# Antibody replacements at the surface of a DUF3630 protein

A loop lysine stands out in this site on the DUF3630 family protein of Leptospira gomenensis: the starting antibody Fv holds it with both salt bridges and a hydrogen bond. Nearby, the target's strands present a largely hydrophobic face, bordered by an acidic loop. All structures and binding effects described here are inferred by computation, not observed.

Target: MQKYSWYRNEKGIYLCLSEYDSYDSFDEALDLIYKLLNCSFTEPIDAGYMKISDFNYEEEKLTLVFHEDLGCSIFGSFTQEETLKKIASLLPELKET

Starting antibody: VH: QVQLVQSGAEVKKPGASVKVSCKVSGYGVSDRNMHWVRQAPGKGLEWMGGFLSNFDVAIYAQKFQGRVTMTEDTSTDTAYMELSSLRSEDTAVYYCATMGNAIEELKTLDPWGQGTLVTVSS VL: QSVVTQPPSVSAAPGQKVTISCSGSSSNIGRVGVSWYQQLPGTAPKLLIYDNNQRPSGIPDRFSGSKSGTSATLGITGLQTGDEADYYCGTRESGTLLIVFGGGTKLTVL

Predicted starting complex, target first:
């Protein structure tokens, strides 16, 4: 049972939030991260089929993104992998599917 | 120093397509978001769309949705805008311009390319 | 018709001051910062002001910007004949990636 999964491409690393897999779950994912990390978000940008919002965690900028292929994910650069792993360790246990 | 150098002027017939290139120097093309703005003769600036490099996603103004494609090629540090089904009212100078990729930067275009005149006539 | 409006033209003598207004709404200028661009005849636009009142390196301090509510203002003091150009304000619709320009203002220096 996975509470998250990883996706990597040439641009960086996505920490995919398994429970938050729809456009409408973006605000719920934002609230989860706010509660877990006590960080504030920029005003979300809604691009129709994609949403993004930036936040800072431990002085590093990260982006919460909804992407129709990946669901809600936290995106970071390759140099931010350790920060993303730390966040992953804090995620609540996923609901059984 | 960052520079944006665009491809040369084009003359097209109605119904054709045009692909304008914008070569980036000083940055990698994926380090910032490339936007495209056009200006018809004697008219103001019109935003066409932008490419979000971190996410490989293009966002288009509704007016151009279905006719425009914006891409980048990191191996040549070049961005592209292709406009299809050209009409005479598409005659304009087409500019590329960069925007930062942090959300607080998503409102400011700097620098700009020199512009590419596209003339659509029969 | 632009969602964001500017006067079509302004004029003043060399050495004088002008202001150029940029009027928008709560969904754009009211929430998002404003940039100003100068377009000299036959050239590409150039950034003059960003984030309402910030000057990029190389822009003289006789160019200034301000924002109040849903309106922004570009100020130019000590007018020179080389300032004769079209001036555009630009912003974004909040919550979207849609970039909005004002209709432009032609500055004539007489």
């Amino acid at each position: 049972m996975q509470k998250y999964s990883w996706y990597r491409n040439e641009k960086g690393i996505y920490l995919c939030l398994s429970e938050y897999d729809s456009y409408d779950s973006f605000d719920e994912a934002l609230d989860l991260i706010y509660k877990l990390l006590n960080c504030s978000f920029t005003e979300p940008i809604d691009a129709g089929y994609m949403k993004i919002s930036d936040f800072n965690y431990e002085e590093e900028k990260l982006t919460l993104v909804f992407h129709e292929d990946l669901g809600c994910s936290i995106f970071g650069s390759f140099t931010q992998e350790e920060t993303l792993k730390k966040i992953a360790s804090l995620l609540p246990e996923l609901k059984e599917t | 120093q960052v520079q944006l150098v665009q491809s040369g002027a084009e003359v097209k017939k109605p119904g054709a397509s045009v692909k304008v290139s914008c070569k980036v120097s000083g940055y990698g093309v994926s380090d910032r978001n490339m936007h495209w703005v056009r200006q018809a003769p004697g008219k103001g600036l019109e935003w066409m769309g932008g490419f979000l490099s971190n996410f490989d996603v293009a966002i288009y103004a509704q007016k151009f949705q279905g006719r425009v494609t914006m891409t980048e090629d990191t191996s040549t540090d070049t961005a592209y805008m292709e406009l299809s089904s050209l009409r005479s009212e598409d005659t304009a100078v087409y500019y590329c311009a960069t925007m930062g990729n942090a959300i607080e930067e998503l409102k400011t275009l700097d620098p700009w390319g020199q512009g590419t005149l596209v003339t659509v006539s029969s | 018709q632009s969602v964001v409006t500017q006067p079509p033209s302004v004029s003043a003598a060399p050495g004088q001051k002008v202001t150029i207004s940029c009027s928008g709404s709560s969904s754009n200028i009211g929430r998002v910062g404003v940039s100003w661009y100068q377009q000299l005849p036959g050239t590409a636009p150039k950034l003059l002001i960003y984030d309402n009142n910030q000057r990029p390196s190389g822009i003289p301090d006789r160019f200034s910007g301000s924002k109040s509510g849903t309106s922004a203002t570009l100020g130019i003091t000590g007018l020179q004949t080389g300032d004769e150009a079209d001036y555009y304000c630009g912003t974004r619709e909040s919550g979207t990636l849609l970039i909005v320009f004002g209709g432009g203002t032609k500055l004539t220096v007489l």

HC and LC mark the antibody's heavy and light chains, and residues without either label belong to the target. Numbering is sequential along each chain. Each mutant is made from and compared with the working design, the best so far.

Initially, HC F55 in CDR-H2 nestles among Y14, M50, I52, T63, V65 and F75. HC S53, HC D56 and HC E72 hold the lysine, K11. CDR-H3 lies against the strand around I52, and the light chain meets the loop from E43 to D46.

## Mutant 1

HC N54 in CDR-H2 rests against F75. What does lengthening it with HC N54Q do?

Prediction: The modelled interface is essentially unchanged, and the working design stays. Glutamine keeps the F75 contact, and its backbone hydrogen-bonds to Y14 without evident benefit.

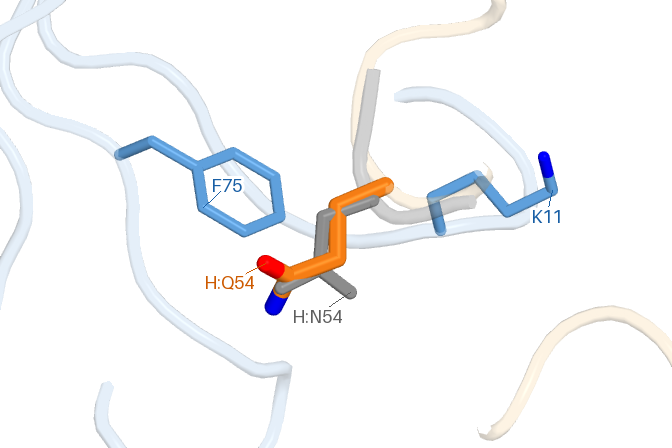
HC N54Q near K11 and F75, with the old side chain gray, the new one orange and target residues blue. Throughout, dashed lines are the polar contacts of just the one model drawn; the discussion ignores those that don't recur across predictions.

## Mutant 2

HC L52 in CDR-H2 has no consistent target contact. How does HC L52Y fare?

Prediction: The modelled interface deteriorates sharply. Tyrosine finds no partner either. Polar contacts appear elsewhere, but HC F55 loses T63 and HC A102 loses K61, suggesting that the ring displaces neighboring loops.

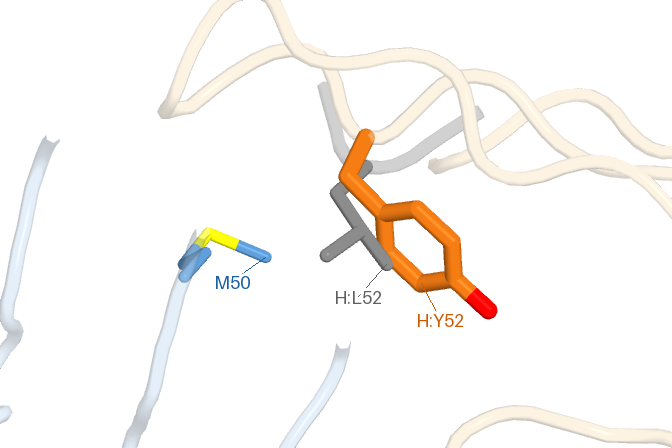
HC L52Y beside M50.

## Mutant 3

HC D56 pairs with K11 near the like-charged E10. In CDR-H3, HC A102 touches K61, while HC I103 lies against T42, I45, I52, S53 and D54. What follows from HC D56I/A102S/I103N?

Prediction: The modelled interface deteriorates. HC I56 touches E10 and K11, but the K11 salt bridges vanish, and HC S102 only grazes D54 and K61. HC N103 hydrogen-bonds to T42 and the E43 backbone while losing I52. The new bonds may not repay the lost charge pairing and hydrophobic contact.

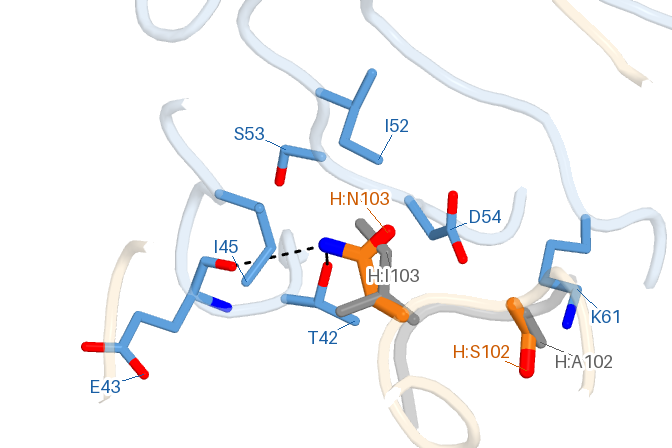
HC A102S/I103N with T42, E43, I45, I52, D54 and K61.

## Mutant 4

HC N54 touches F75, whereas HC N101 in CDR-H3 and LC Q54 in CDR-L2 lack stable target contacts. What does HC N54Q/HC N101F/LC Q54K do?

Prediction: Here the modelled interface deteriorates. HC Q54 retains F75, the other replacements remain unengaged, and HC F55 loses T63. Since HC N54Q alone is neutral, its companions are the likelier cause.

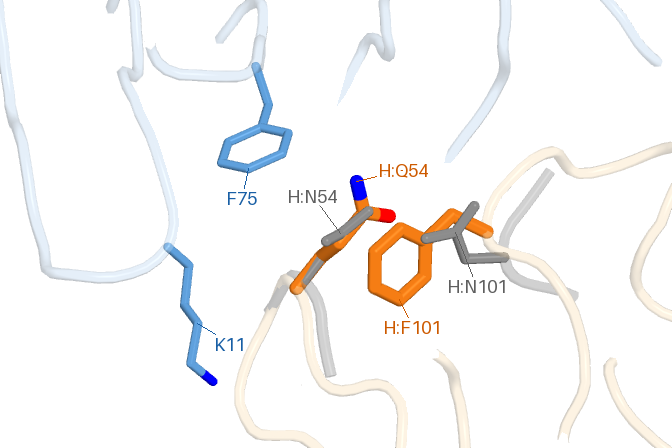
HC N54Q/N101F with K11 and F75.

## Mutant 5

LC L97 in CDR-L3 leans on I45. What happens with LC L97D?

Prediction: The modelled interface deteriorates. Aspartate makes no lasting contact, and the backbone hydrogen bond between LC G95 and D46 disappears, although HC I59 now reaches I45. A carboxylate probably suits neither hydrophobic I45 nor its acidic neighbors.

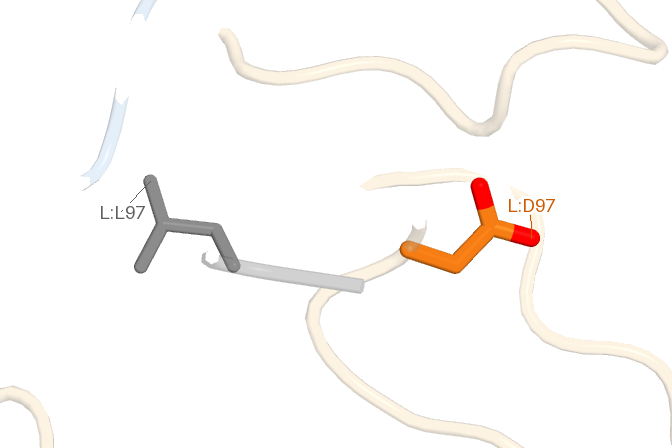
LC L97D, with no target residue close enough to draw.

## Mutant 6

HC D56 forms a salt bridge with K11, HC E104 skims T42, and LC S94 skims E43. How does HC D56W/HC E104A/LC S94Y compare?

Prediction: The modelled interface deteriorates severely, and the antibody cannot be placed reliably. Trading a partner of K11 for a bulky ring may contribute, but the replacements cannot be separated.

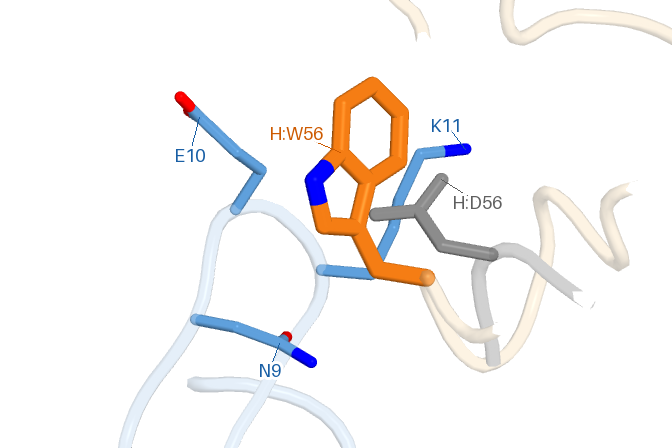
HC D56W near N9, E10 and K11.

## Mutant 7

HC N54 touches F75, the HC A58 backbone hydrogen-bonds to Y49, and HC K107 has no regular target partner. What comes of HC N54Q/A58P/K107S?

Prediction: With these replacements, the modelled interface deteriorates. The F75 and Y49 contacts survive and HC S107 stays unengaged, but HC A102 loses K61. Proline might strain CDR-H2, or serine might alter CDR-H3.

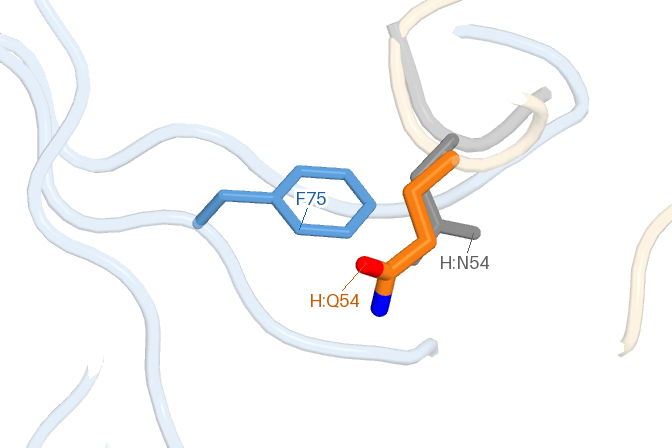
HC N54Q beside F75.

## Mutant 8

LC R92 in CDR-L3 only brushes I45. What is the effect of LC R92K, which keeps the charge?

Prediction: The modelled interface deteriorates greatly, leaving no dependable binding arrangement. The faint original contact does not explain this. Arginine's broad, hydrogen-bonding guanidinium group may support the loops in a way lysine cannot.

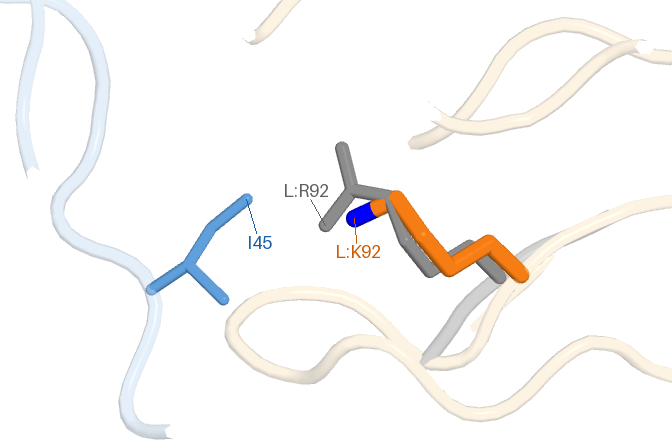
LC R92K beside I45.

## Mutant 9

LC T96 in CDR-L3 lightly touches I45 and D46. What does LC T96V, exchanging a hydroxyl for a methyl, do?

Prediction: The modelled interface improves, and this mutant becomes the working design. Valine makes the same light contacts, so they offer no clear explanation. A nonpolar side chain may sit more comfortably beside I45 or steady the loop.

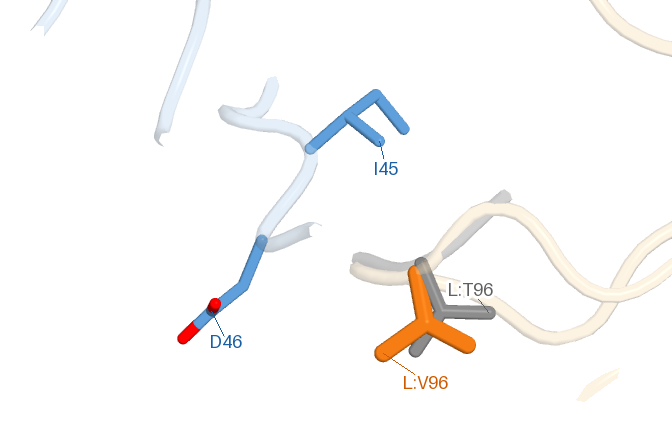
LC T96V with I45 and D46.

## Mutant 10

In the working design, HC L52 just reaches M50. What happens with HC L52K?

Prediction: The modelled interface deteriorates steeply, and the antibody's placement becomes uncertain. Taken with the tyrosine result, this suggests a confined, nonpolar space that accommodates leucine better than a ring or a charge.

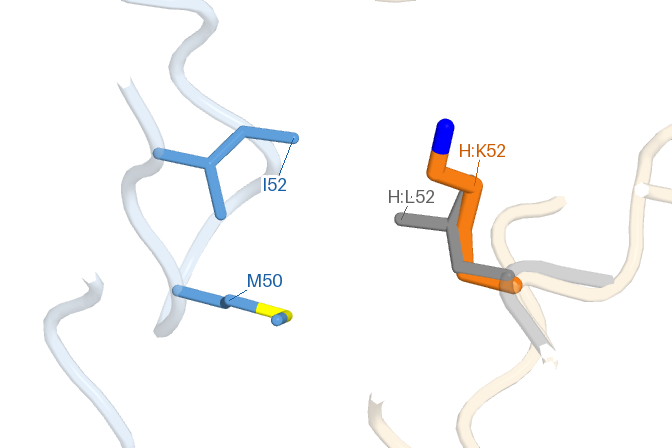
HC L52K laid onto the earlier pose, with M50 and I52.

## Mutant 11

HC N101 and LC V32 have no persistent target contacts, and LC V96 grazes I45 and D46. How does HC N101F/LC V32L/LC V96T fare?

Prediction: The modelled interface deteriorates markedly, with no trustworthy pose to inspect. This mutant undoes the favorable valine and shares HC N101F with mutant 4. Either could contribute, as could the larger leucine in CDR-L1.

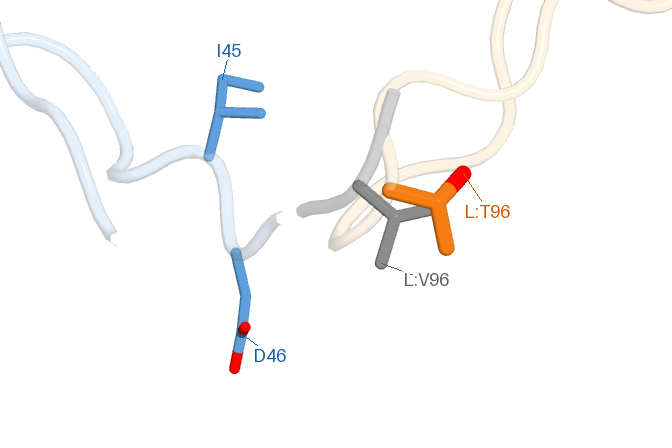
LC V96T laid onto the earlier pose, with I45 and D46.

## Mutant 12

The HC S53 backbone hydrogen-bonds to K11. HC L106 brushes I45 and I52, and LC L97 brushes I45 and D46. What follows from HC S53G/HC L106D/LC L97M?

Prediction: A large deterioration of the modelled interface follows. Glycine preserves the backbone bond, and HC D106 and LC M97 both lie against I45. However, HC V57 loses M50, HC E72 loses K11 and HC A102 loses K61. Charge beside I45 or a looser CDR-H2 could be responsible.

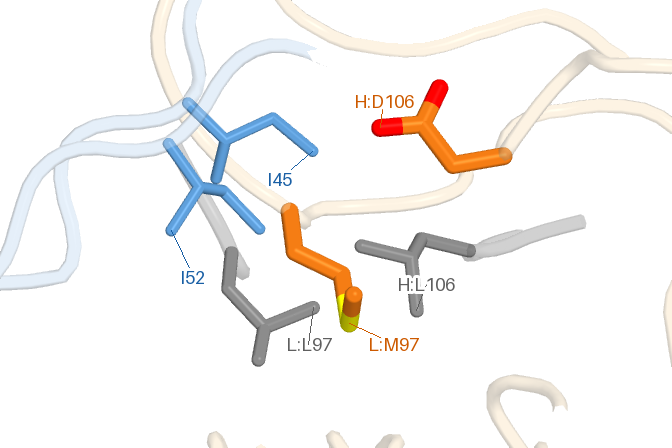
HC L106D/LC L97M with I45 and I52.

## Mutant 13

HC S30 in CDR-H1 touches K11, HC I103 covers the patch around I45 and I52, and LC R31 in CDR-L1 pairs with E43. What does HC S30K/HC I103D/LC R31Y do?

Prediction: The modelled interface deteriorates drastically. HC K30 and HC D103 disengage, and LC Y31 touches E43 without a salt bridge. New CDR-L3 bonds to E43 do not compensate. Plausibly, K11 repels the lysine, and aspartate is unsuited to a hydrophobic patch edged by D54.

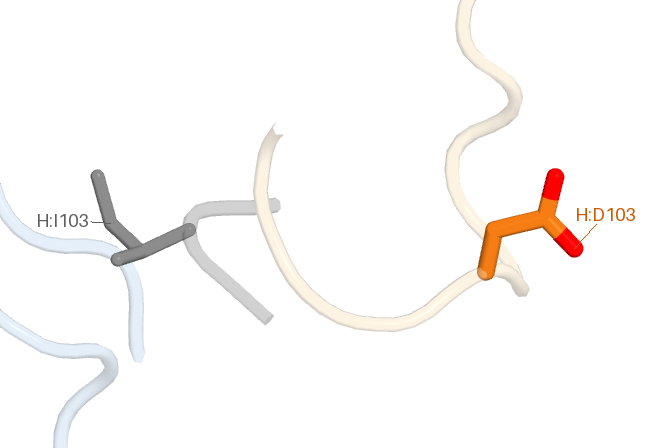
HC I103D, with no target residue near enough to show.

## Mutant 14

HC M99, at the base of CDR-H3, makes no sustained target contact. What results from HC M99E?

Prediction: The modelled interface deteriorates. Glutamate is also unengaged, yet HC I103 shifts from I45 and I52 toward the target's F55 and K61. The charge probably acts indirectly, by reshaping the loop.

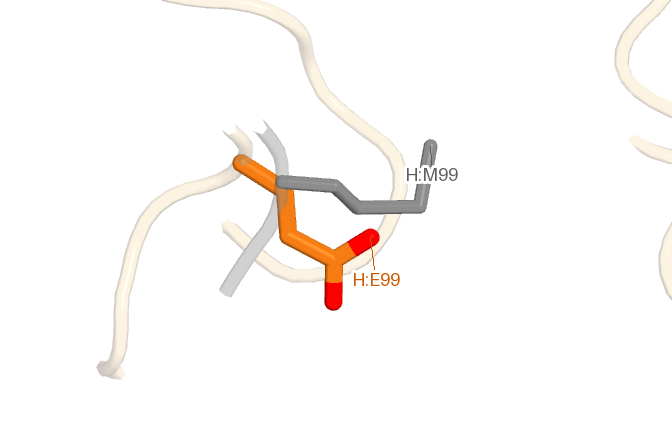
HC M99E, with no target residue within drawing range.

## Mutant 15

HC M99 lacks a target partner, HC I103 contacts T42, I45, I52, S53 and D54, and LC V96 skims I45 and D46. How does HC M99S/HC I103V/LC V96I compare?

Prediction: The modelled interface improves, and all three replacements enter the working design. HC V103 gives up S53 but keeps the rest, including its backbone hydrogen bond to D54. HC S99 stays unengaged, LC I96 touches as lightly as before, and HC E104 settles against T42. Smaller side chains may help seat CDR-H3, though no single replacement can be credited.

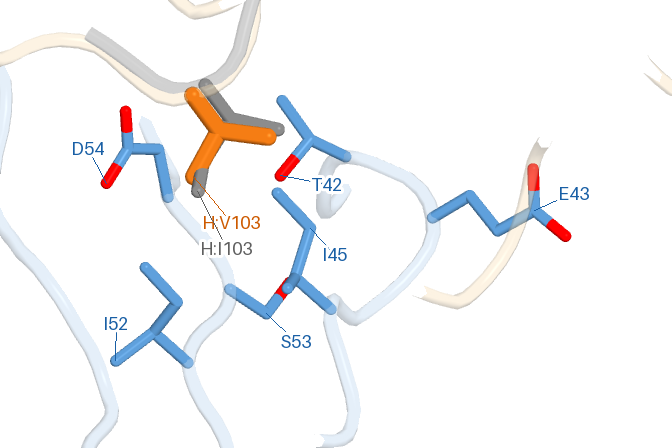
HC I103V with T42, E43, I45, I52, S53 and D54.

## Mutant 16

LC I96 sits at the fringe of I45 and D46. What is the effect of LC I96S?

Prediction: The modelled interface deteriorates, although serine keeps the same marginal contacts. Since valine also outperforms threonine, this position seems to prefer a branched hydrocarbon to a hydroxyl-bearing side chain.

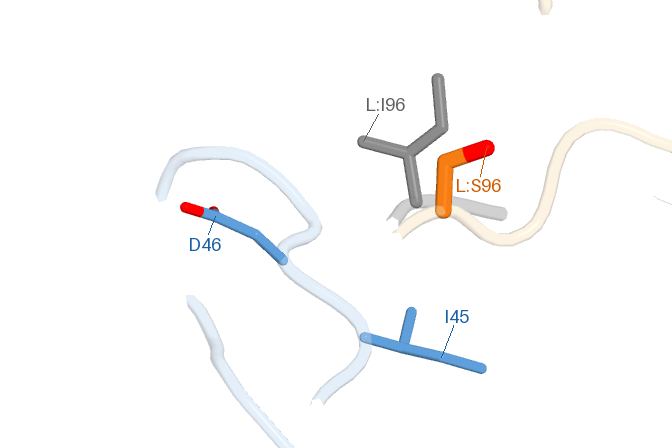
LC I96S with I45 and D46.

## Mutant 17

HC A102 touches K61, HC L106 grazes I45 and I52, and LC G95 bonds backbone to backbone with D46. What comes of HC A102P/HC L106F/LC G95D?

Prediction: The modelled interface deteriorates substantially. The K61 contact and D46 bond persist, but HC F106 finds no partner. HC F55 loses I52, HC V103 loses T42, and HC N54 loses a hydrogen bond to Y14. Added rigidity, bulk or charge near the acidic loop may shift the whole fit.

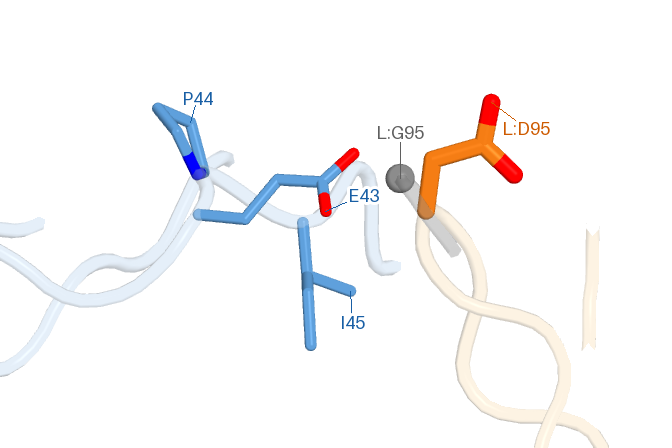
LC G95D near E43, P44 and I45.

## Mutant 18

HC N54 rests on F75, and its backbone hydrogen-bonds to Y14. What does HC N54D do?

Prediction: The modelled interface holds about level, and the working design stays. Aspartate keeps F75 but loses the Y14 bond. As with glutamine, that bond appears to matter little.

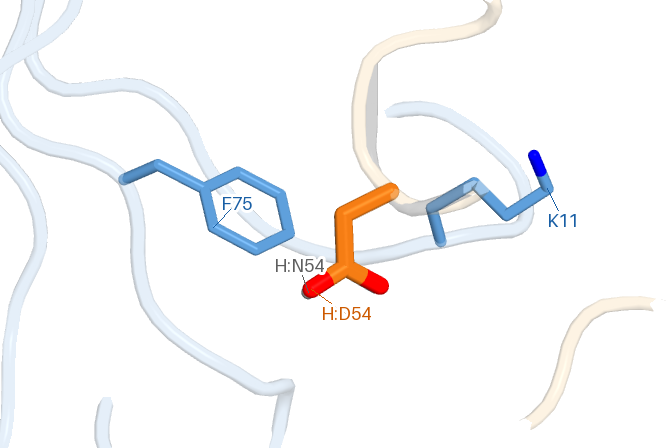
HC N54D with K11 and F75.

## What this target wants

The best design carries HC M99S/HC I103V/LC T96I. Its modelled interface is confidently predicted and greatly improved over the start.

Final antibody: VH: QVQLVQSGAEVKKPGASVKVSCKVSGYGVSDRNMHWVRQAPGKGLEWMGGFLSNFDVAIYAQKFQGRVTMTEDTSTDTAYMELSSLRSEDTAVYYCATSGNAVEELKTLDPWGQGTLVTVSS VL: QSVVTQPPSVSAAPGQKVTISCSGSSSNIGRVGVSWYQQLPGTAPKLLIYDNNQRPSGIPDRFSGSKSGTSATLGITGLQTGDEADYYCGTRESGILLIVFGGGTKLTVL

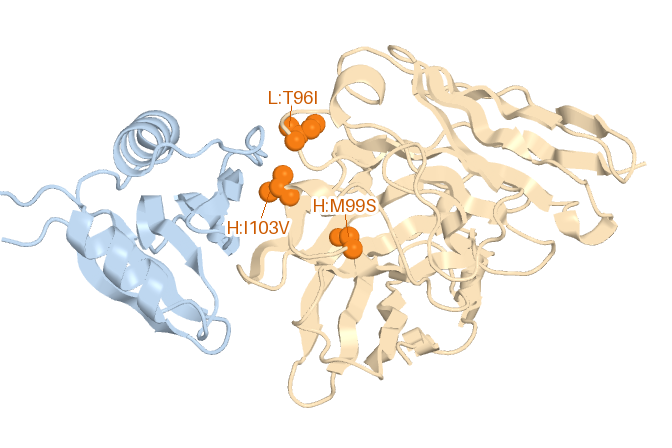
The final complex, with the target pale blue, the antibody pale orange and side chains that differ from the start as orange spheres.

The predictions favor a design with aromatic HC F55 on the hydrophobic strands, though that residue is never varied, and a branched nonpolar residue at HC 103 over I45 and I52. Around these anchors, acidic HC D56 and HC E72 pair with K11, basic LC R31 pairs with E43, and backbone hydrogen bonds reach D46, Y49 and D54.

Lightly touching positions matter too. The predictions favor valine or isoleucine at LC 96, leucine at HC 52 and LC 97, and arginine at LC 92, while HC 54 accepts asparagine, glutamine or aspartate. They disfavor tyrosine or lysine at HC 52, lysine at LC 92, and acids at LC 97 or HC 99. Less directly, the combined mutants argue against removing the K11 salt bridges or putting polar side chains on the I45 and I52 patch.